Q: The target is a PUB domain-containing protein from Emiliania huxleyi: MTEALRSHVRALRAESGEKFDAALDTCKTLLQNVLEQPDEAKFRTIRLGNAAFHQRLGQFPSGIALLRSLGFEDANAADGSPGGDGLPAYLALPASS

The starting binder is an antibody Fv, with heavy and light variable domains: VH: QVQLVQSGAEVKKPGSSVKVSCKASGGTFSDLSISWVRQAPGQGLEWMGWILPEPGTTNYAQKFQGRVIITADESSNTAYMELNSLKSEDTAVYYCAKEAVNLLDYNVLGDPPILDIWGQGTMVTVSS VL: DIVLTQTPLSLPVSLGDQASISCRSSQSLLDSLGNTYLHWYLQKPGQSPKLLIYKVSNRYSGVPDRFSGSGSGTDFTLKISRVEAEDLGVYFCSQSDDGGYVTFGAGTKLELK

Predicted starting complex, target first:
């Protein structure tokens, strides 16, 4: 775990409080899905409006920052097309990651 | 248990706007994902868009882009749907609904939305 | 765009009958992971839709076991083994996709003969 990742995890704990274990487990599951099935496009796109994702991780700024530090990029289309300004509708992990 | 209660029926003239409210209770408002869906008489249901009340992120169906504004007020636990430039074709019942969480056999991390709790609906009539 | 076609549009029944409602999708709803996001709702007169079945065959909490869903690909069925008065109303099939978009069928009215 890099120093940057460690810093984001520490910040996530401060933001999430009692929800920290669920938030961290969500991040681990997202990464495990990508590692186990790297060619599956569904695992490389996160809809930020997903209520379960939001409840577990997406509501926390450090949770979003942690995903970005792992290579997820802002997108406004489900296929991972680049997004506009502000908080995006999706996060997408490029195939080269 | 989350409950969604909507504002009352409205009668509007063509060219005007309507703003429908959806008040949430029985849960944490900032945890919800709220969709708006309408139903014209004799027609199917049409999804209009969704909002995450915190931080206010929205996404709209293409048909309504530019005419619909979905907002939320965390201090009152209320979401709003405003539809502008009303036409007679906009006569419908407008519903708010929340996205389900923690359903059995449902991959909440990757599954598309399922709308489990709906408001009672708001009739909007557009007539000259 | 996905179109859901329901048949019949009106289904007259007697109480105690078995009822069957069909939903056909314009394209397969089977995704790359083997999942299918086809749902059923009941809307009673003057009420909002209520979720009955999600992901083809899963009953939502509190839904009686006389309701069952089945199907795959493009063809889906909702069955009611013994129709009760509280089951009367309009049934909608619905699908949702990875982009978070939701579409609905036009509905099937279950009504007394």
């Amino acid at each position: 775990m890099t120093e940057a990742l460690r810093s984001h995890v520490r910040a996530l704990r401060a933001e999430s409080g009692e929800k920290f274990d669920a938030a961290l487990d969500t991040c681990k599951t997202l990464l495990q899905n990508v590692l186990e099935q790297p060619d599956e496009a569904k695992f490389r796109t996160i809809r930020l409006g997903n209520a379960a994702f939001h409840q577990r991780l997406g509501q926390f700024p450090s949770g979003i920052a942690l995903l970005r530090s792992l290579g997820f990029e802002d997108a406004n289309a489900a296929d991972g097309s680049p997004g506009g300004d502000g908080l995006p509708a999706y996060l997408a992990l490029p195939a080269s990651s | 248990q989350v409950q969604l209660v909507q504002s009352g029926a409205e009668v509007k003239k063509p060219g005007s706007s309507v703003k429908v409210s959806c008040k949430a209770s029985g849960g944490t408002f900032s945890d919800l994902s709220i969709s708006w869906v309408r139903q014209a008489p004799g027609q199917g249901l049409e999804w209009m868009g969704w909002i995450l009340p915190e931080p206010g992120t929205t996404n709209y169906a293409q048909k309504f882009q530019g005419r619909v504004i979905i907002t939320a007020d965390e201090s009152s636990n209320t979401a709003y749907m405003e539809l502008n430039s009303l036409k007679s074709e906009d006569t419908a019942v407008y519903y708010c609904a929340k996205e389900a969480v923690n359903l059995l056999d449902y991959n909440v991390l990757g599954d598309p939305p399922i709308l489990d709790i709906w408001g009672q609906g708001t009739m909007v009539t557009v007539s000259s | 765009d996905i179109v859901l076609t329901q048949t019949p549009l009106s289904l007259p029944v007697s109480l105690g009958d078995q009822a069957s409602i069909s939903c056909r999708s314009s394209q397969s709803l089977l995704d790359s992971l083997g999942n299918t996001y086809l749902h059923w709702y009941l809307q009673k007169p003057g009420q909002s839709p209520k979720l009955l079945i999600y992901k083809v065959s899963n009953r939502y909490s509190g839904v009686p076991d006389r309701f069952s869903g089945s199907g795959s690909g493009t063809d889906f069925t909702l069955k009611i083994s013994r129709v009760e008065a509280e089951d009367l109303g309009v049934y909608f099939c619905s699908q949702s996709d990875d982009g978070g978009y939701v579409t609905f069928g036009a509905g099937t009215k279950l009504e007394l003969k």

Where is the site?

A: It spans helices, short strands and loops, mixing charged side chains with exposed backbone. All structures and binding effects here are computed rather than measured. Numbering is sequential along each chain. Binder residues are marked heavy or light, and unmarked residues are the target's.

Q: The first round is heavy P113Y, at a CDR-H3 proline resting against the target's R47. Should I prioritize it?

A: No, predicted binding falls sharply. The variant has no reliable pose, so its contacts are unknown, but tyrosine may be too bulky beside R47.

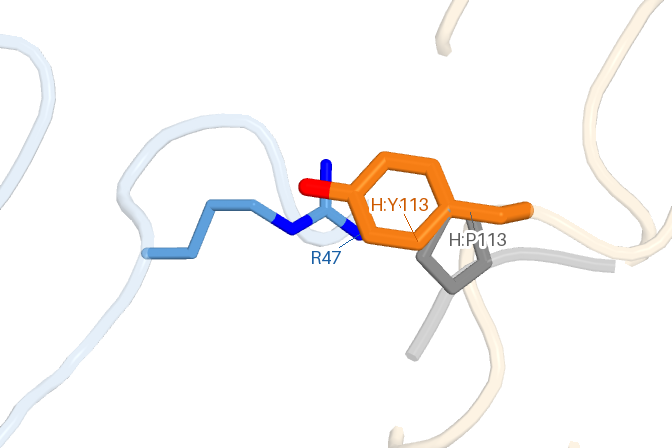
Heavy P113Y near R47, overlaid on the earlier pose, with the old side chain gray, the new one orange and target residues blue. Only one of the repeated predictions is pictured each time, with dashes for its possible hydrogen bonds; the description keeps to bonds found in a majority of the models.

Q: Next is heavy S33Y + heavy N59D + heavy P113K + light G100D. The serine hydrogen-bonds to the G49 backbone and touches A51, the asparagine grazes A89 and Y90, the proline meets R47, and the glycine skims it. Does this do anything to binding?

A: Yes, it is predicted to weaken it greatly, leaving no dependable pose. Lysine could repel R47, but no single substitution can be blamed.

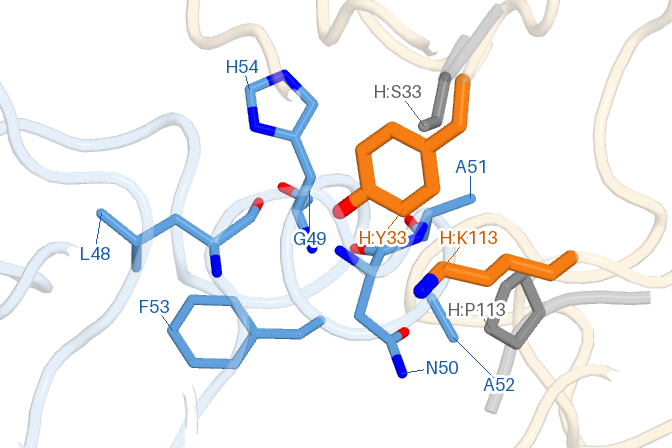
Heavy S33Y and heavy P113K on the earlier pose, beside target residues L48 to H54.

Q: Light S32, in CDR-L1, hydrogen-bonds to E40. Is light S32A worse than the baseline?

A: Yes, its predicted binding is worse. Its placement is uncertain, but alanine lacks the hydroxyl for that bond, a likely cause.

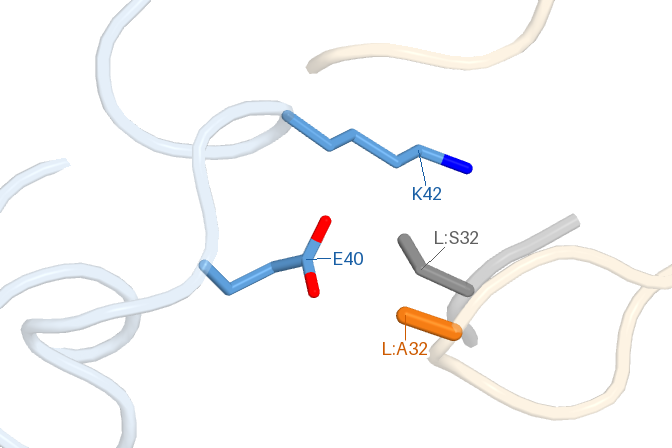
Light S32A with the target's E40 and K42.

Q: Heavy E99, in CDR-H3, forms a salt bridge with R47, lies against N50 and A51, and hydrogen-bonds to the A51 backbone. Should I prioritize heavy E99F?

A: No, expected binding drops steeply, and no clear pose emerges. Phenylalanine can supply neither the charge nor the hydrogen bond, which probably explains the loss.

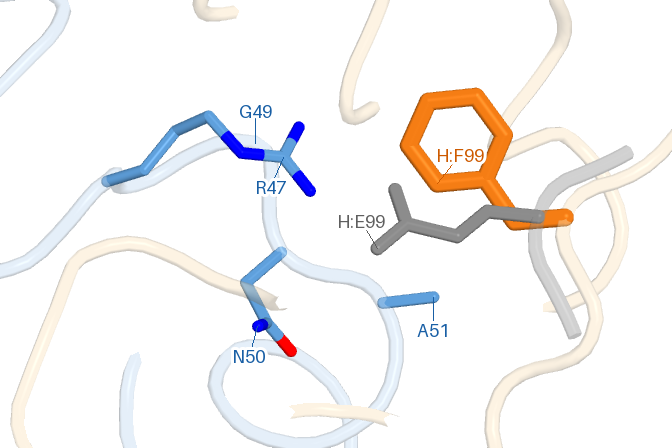
Heavy E99F on the earlier pose, with the target's R47, G49, N50 and A51.

Q: Heavy P112, also in CDR-H3, only brushes R47. Does heavy P112G do anything at all?

A: Yes, it strengthens predicted binding and enters the baseline. Glycine still only brushes R47, but contacts change elsewhere. Heavy L109 leaves T26 and makes a backbone hydrogen bond with R47, heavy V108 meets K42, and heavy N59 meets A89, while heavy D111 loses its backbone bond to N50. Removing the rigid proline plausibly lets the loop settle differently.

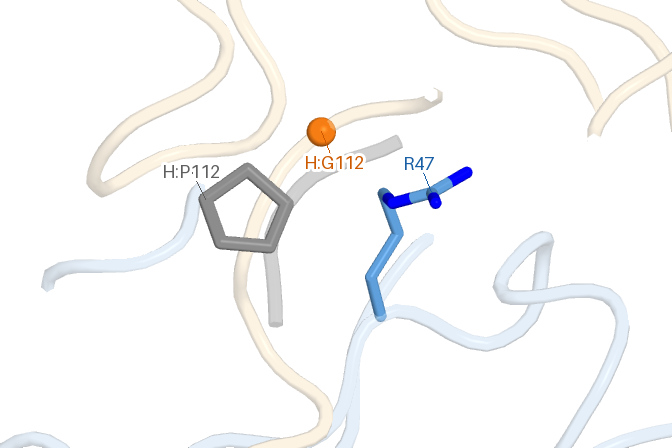
Heavy P112G beside the target's R47.

Q: Heavy P55, in CDR-H2, now just grazes L87. Is heavy P55Y worse than this baseline?

A: Yes, far worse in the predictions. Without a trustworthy pose, the contacts cannot say why.

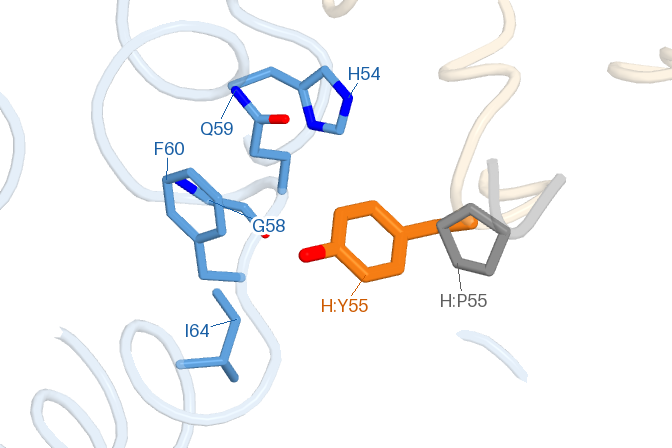
Heavy P55Y on the earlier pose, near the target's H54, G58, Q59 and F60.

Q: Light D31, in CDR-L1, sits against K42 and forms a salt bridge with it. Should I prioritize light D31E?

A: There is no particular reason to, as computed binding is about unchanged. Glutamate still touches K42 but loses the bridge, and heavy E99 loses its bond to A51. That bridge may be dispensable because other acidic binder residues lie near K42. The aspartate stays.

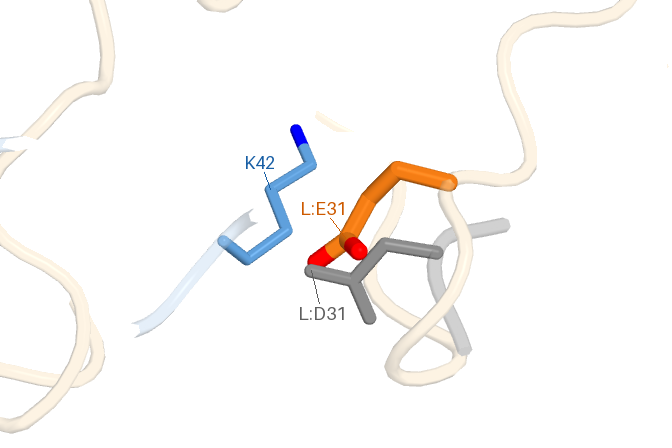
Light D31E beside the target's K42.

Q: This round repeats light S32A, now with heavy P112G present. The serine still bonds to E40. Does it affect binding here?

A: Yes, it weakens predicted binding greatly. Alanine makes only glancing contact with Q37, E40 and F43. Heavy P55 gains contact with L87, but heavy L109 loses a backbone bond to N50, and heavy D111 a salt bridge to K42. With losses in both backgrounds, the hydroxyl seems to help anchor this edge.

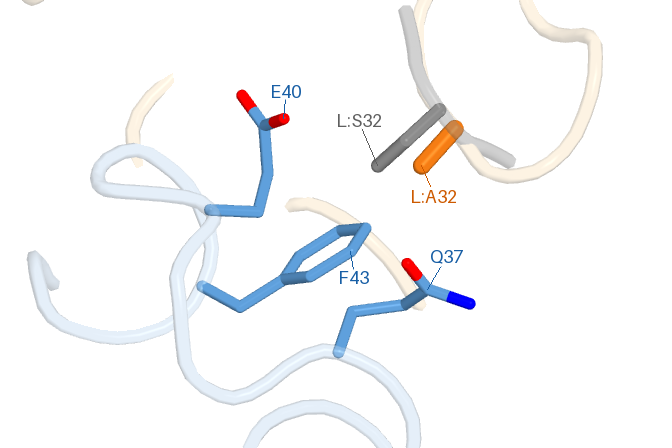
Light S32A with the target's Q37, E40 and F43, the old binder overlaid on the new pose.

Q: Heavy G56, in CDR-H2, hardly reaches L87. Is heavy G56Y worse than the baseline?

A: No, they are predicted to be comparable, so glycine stays. Tyrosine lies against D85 and G86, and its backbone bonds to that of L87. Heavy D31 gains a hydrogen bond to H54 as heavy S30 loses one. The added contacts may merely offset the cost of rearranging.

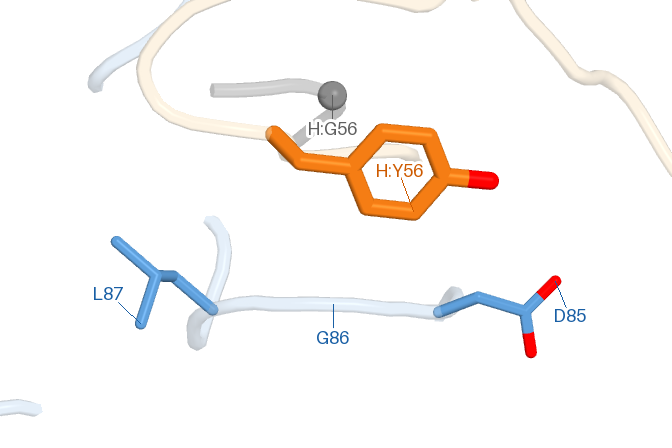
Heavy G56Y with the target's D85, G86 and L87.

Q: Light G100, in CDR-L3, skims R47 and Y90. Should I prioritize light G100Y?

A: No, modelled binding falls. The ring does nestle against A77 and Y90, so the contacts don't explain it. Perhaps this loop needs glycine's small size or backbone freedom.

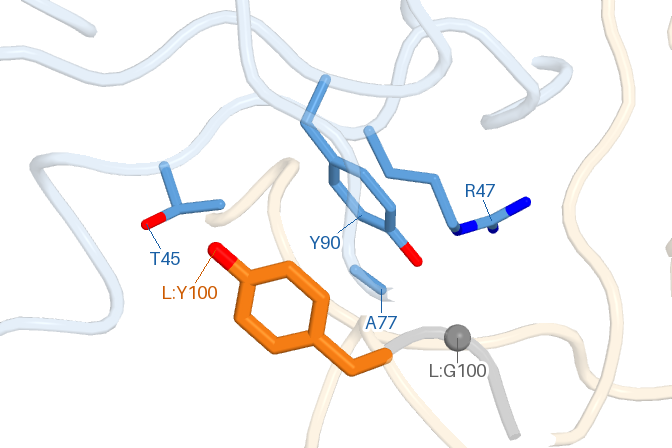
Light G100Y with the target's T45, R47, A77 and Y90.

Q: Next is heavy L52Y + heavy P55A + heavy Y106G + light S32R. The leucine contacts G49 and H54, the proline grazes L87, the tyrosine leans on T29 and R56, and the serine bonds to E40. Does binding change?

A: Yes, it is expected to weaken severely, with no reliable pose. Losing the light S32 hydroxyl probably contributes, given the alanine results, but the effects cannot be separated.

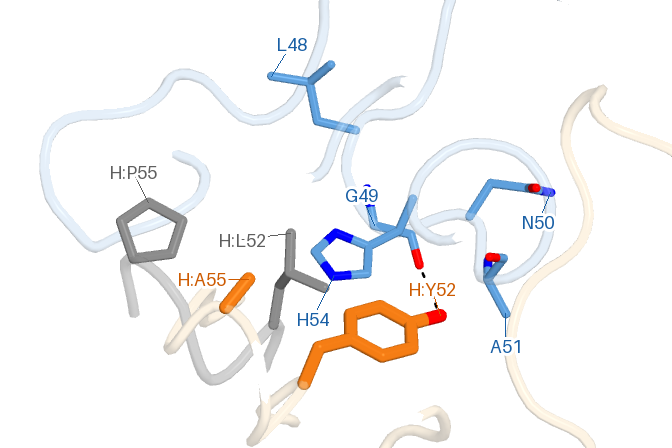
Heavy L52Y and heavy P55A near the target's G49, N50, A51 and H54.

Q: Light Y101, in CDR-L3, has no lasting contact with the target. Is light Y101R worse than the baseline?

A: No, it is predicted to bind better, and it is carried forward. Arginine forms a salt bridge with D79, and heavy D31 gains contact with Q55. Reaching that acidic loop residue with a long, positive side chain likely outweighs the hydrogen bonds lost from heavy E99 to A51 and from heavy L109 to N50.

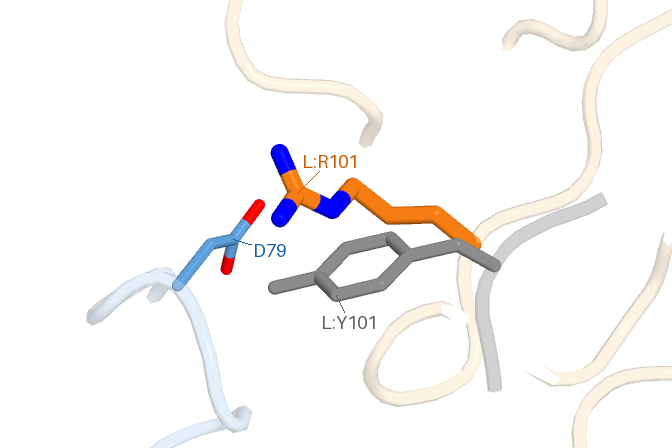
Light Y101R with the target's D79.

Q: Heavy T58, in CDR-H2, lightly touches G84 and A89. Should I prioritize heavy T58Y?

A: Not particularly; predicted binding is about the same, and the baseline stands. Tyrosine only grazes A89. Changes elsewhere may cancel: heavy E99 regains its bond to A51, for instance, while heavy D111 loses its bridge to K42.

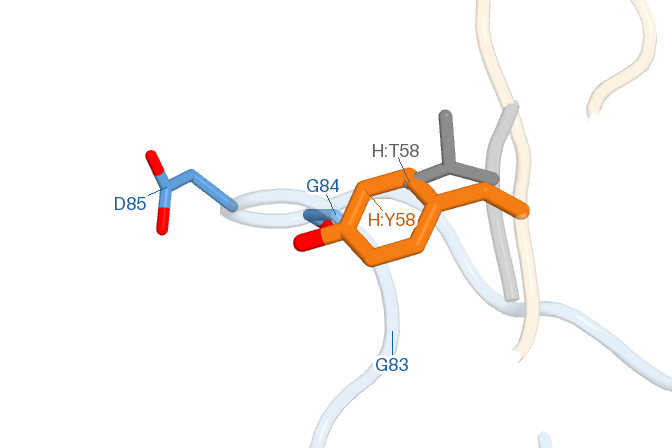
Heavy T58Y near the target's G83, G84 and D85.

Q: Now comes heavy L52F + heavy E54Y + heavy G110F + heavy P113V. The leucine rests on G49 and H54. The others make faint contacts: glutamate with H54, glycine with T45 through R47 and Y90, and proline with R47. Does this do anything?

A: Yes, computed binding is much weaker, and the variant cannot be placed with confidence. The added aromatic rings may crowd the interface, though none is tested alone.

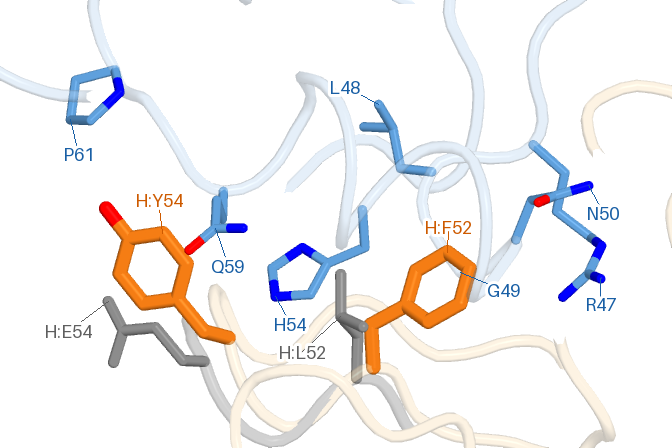
Heavy L52F and heavy E54Y on the earlier pose, near the target's R47, G49, H54 and Q59.

Q: What about heavy P55Y + heavy T58Y + heavy L104P + light G99Q? The proline sits against L87, the threonine skims G84 and A89, the CDR-H3 leucine has no consistent partner, and the CDR-L3 glycine's backbone bonds to Y90. Is this worse than the baseline?

A: No, predicted binding is far better, and the whole set is kept. The pose shifts. Heavy Y55 fits against H54, G58 and L87 and hydrogen-bonds to the backbone of G58 and Q59. Heavy Y58 lies over G83 and G84, bonding backbone to backbone with G83. Light Q99 keeps the Y90 bond, adds one to the A78 backbone and rests against both residues. Heavy P104 still has no steady partner.

Exposed target backbone plausibly suits residues that can both cover it and hydrogen-bond to it. Yet heavy P55Y alone fares far worse on an earlier baseline, and heavy T58Y alone is neutral. The gain seems to depend on context, and no one substitution earns the credit.

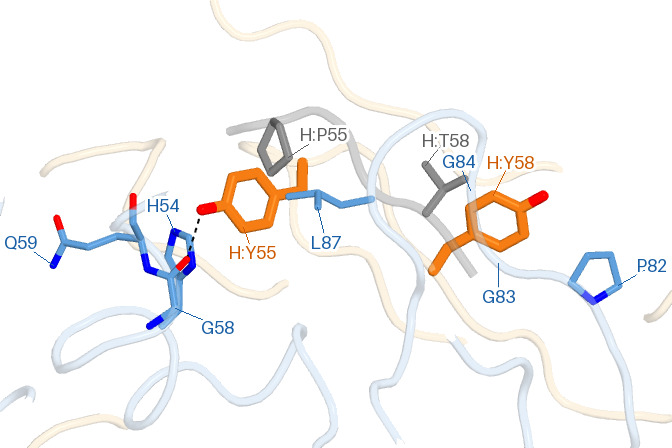
Heavy P55Y and heavy T58Y with the target's H54, G58, Q59, G83, G84 and L87.

Q: Heavy N59, in CDR-H2, now hydrogen-bonds to S81 and Y90 and leans on Y90. Should I prioritize heavy N59P?

A: No, expected binding falls sharply. Proline only brushes A77, A89 and Y90, and heavy W50 loses contact with A89 and Y90. The missing amide is a likely cause, and proline may also distort the backbone.

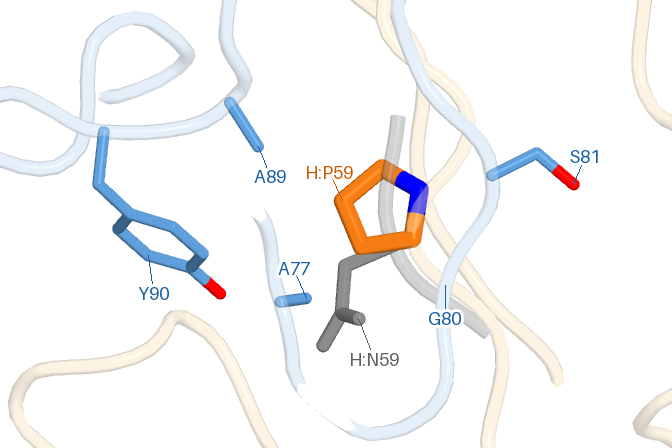
Heavy N59P with the target's A77, S81, A89 and Y90.

Q: Light G100 now just skims R47. Does light G100W do anything to binding?

A: Yes, it greatly weakens it in the predictions. Tryptophan finds no stable contact, while heavy S30 loses its bond to H54, heavy W50 parts from Y90, and heavy Y55 from G58. As with tyrosine here, a large ring seems to suit the loop poorly.

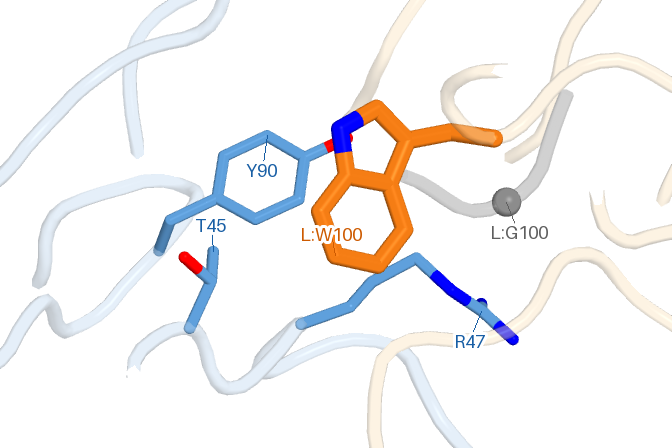
Light G100W with the target's T45, R47 and Y90.

Q: Which design is best overall?

A: It carries heavy P55Y + heavy T58Y + heavy L104P + heavy P112G + light G99Q + light Y101R. It is predicted to bind far better than the start, with a confidently modelled interface. Its sequence is: VH: QVQLVQSGAEVKKPGSSVKVSCKASGGTFSDLSISWVRQAPGQGLEWMGWILPEYGTYNYAQKFQGRVIITADESSNTAYMELNSLKSEDTAVYYCAKEAVNLPDYNVLGDGPILDIWGQGTMVTVSS VL: DIVLTQTPLSLPVSLGDQASISCRSSQSLLDSLGNTYLHWYLQKPGQSPKLLIYKVSNRYSGVPDRFSGSGSGTDFTLKISRVEAEDLGVYFCSQSDDQGRVTFGAGTKLELK

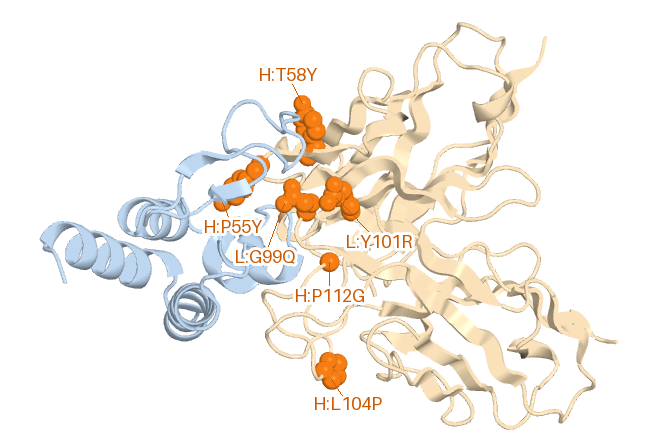
The final complex, with the target pale blue, the binder pale orange and side chains that differ from the start as orange spheres.

Q: What does this target want from a binder?

A: The predictions favor acids facing its basic residues: heavy E99 at R47, and heavy D111 and light D31 at K42, though the latter tolerates glutamate. They favor small hydrogen-bonding side chains at light S32, which ends up paired with Q37, and heavy N59, facing S81 and Y90. Heavy W50, heavy L52 and heavy L109 supply nonpolar contact.

Tyrosines at heavy 55 and 58 and glutamine at light 99 engage exposed backbone, and are favored as a set with heavy P104. Glycine is preferred at heavy 112 and arginine at light 101, although its D79 bridge does not appear in the final interface.

The predictions argue against aromatic rings at light 100, heavy 99 and heavy 113, proline at heavy 59, and removing the light S32 hydroxyl. Extra contact alone does not ensure better predicted binding.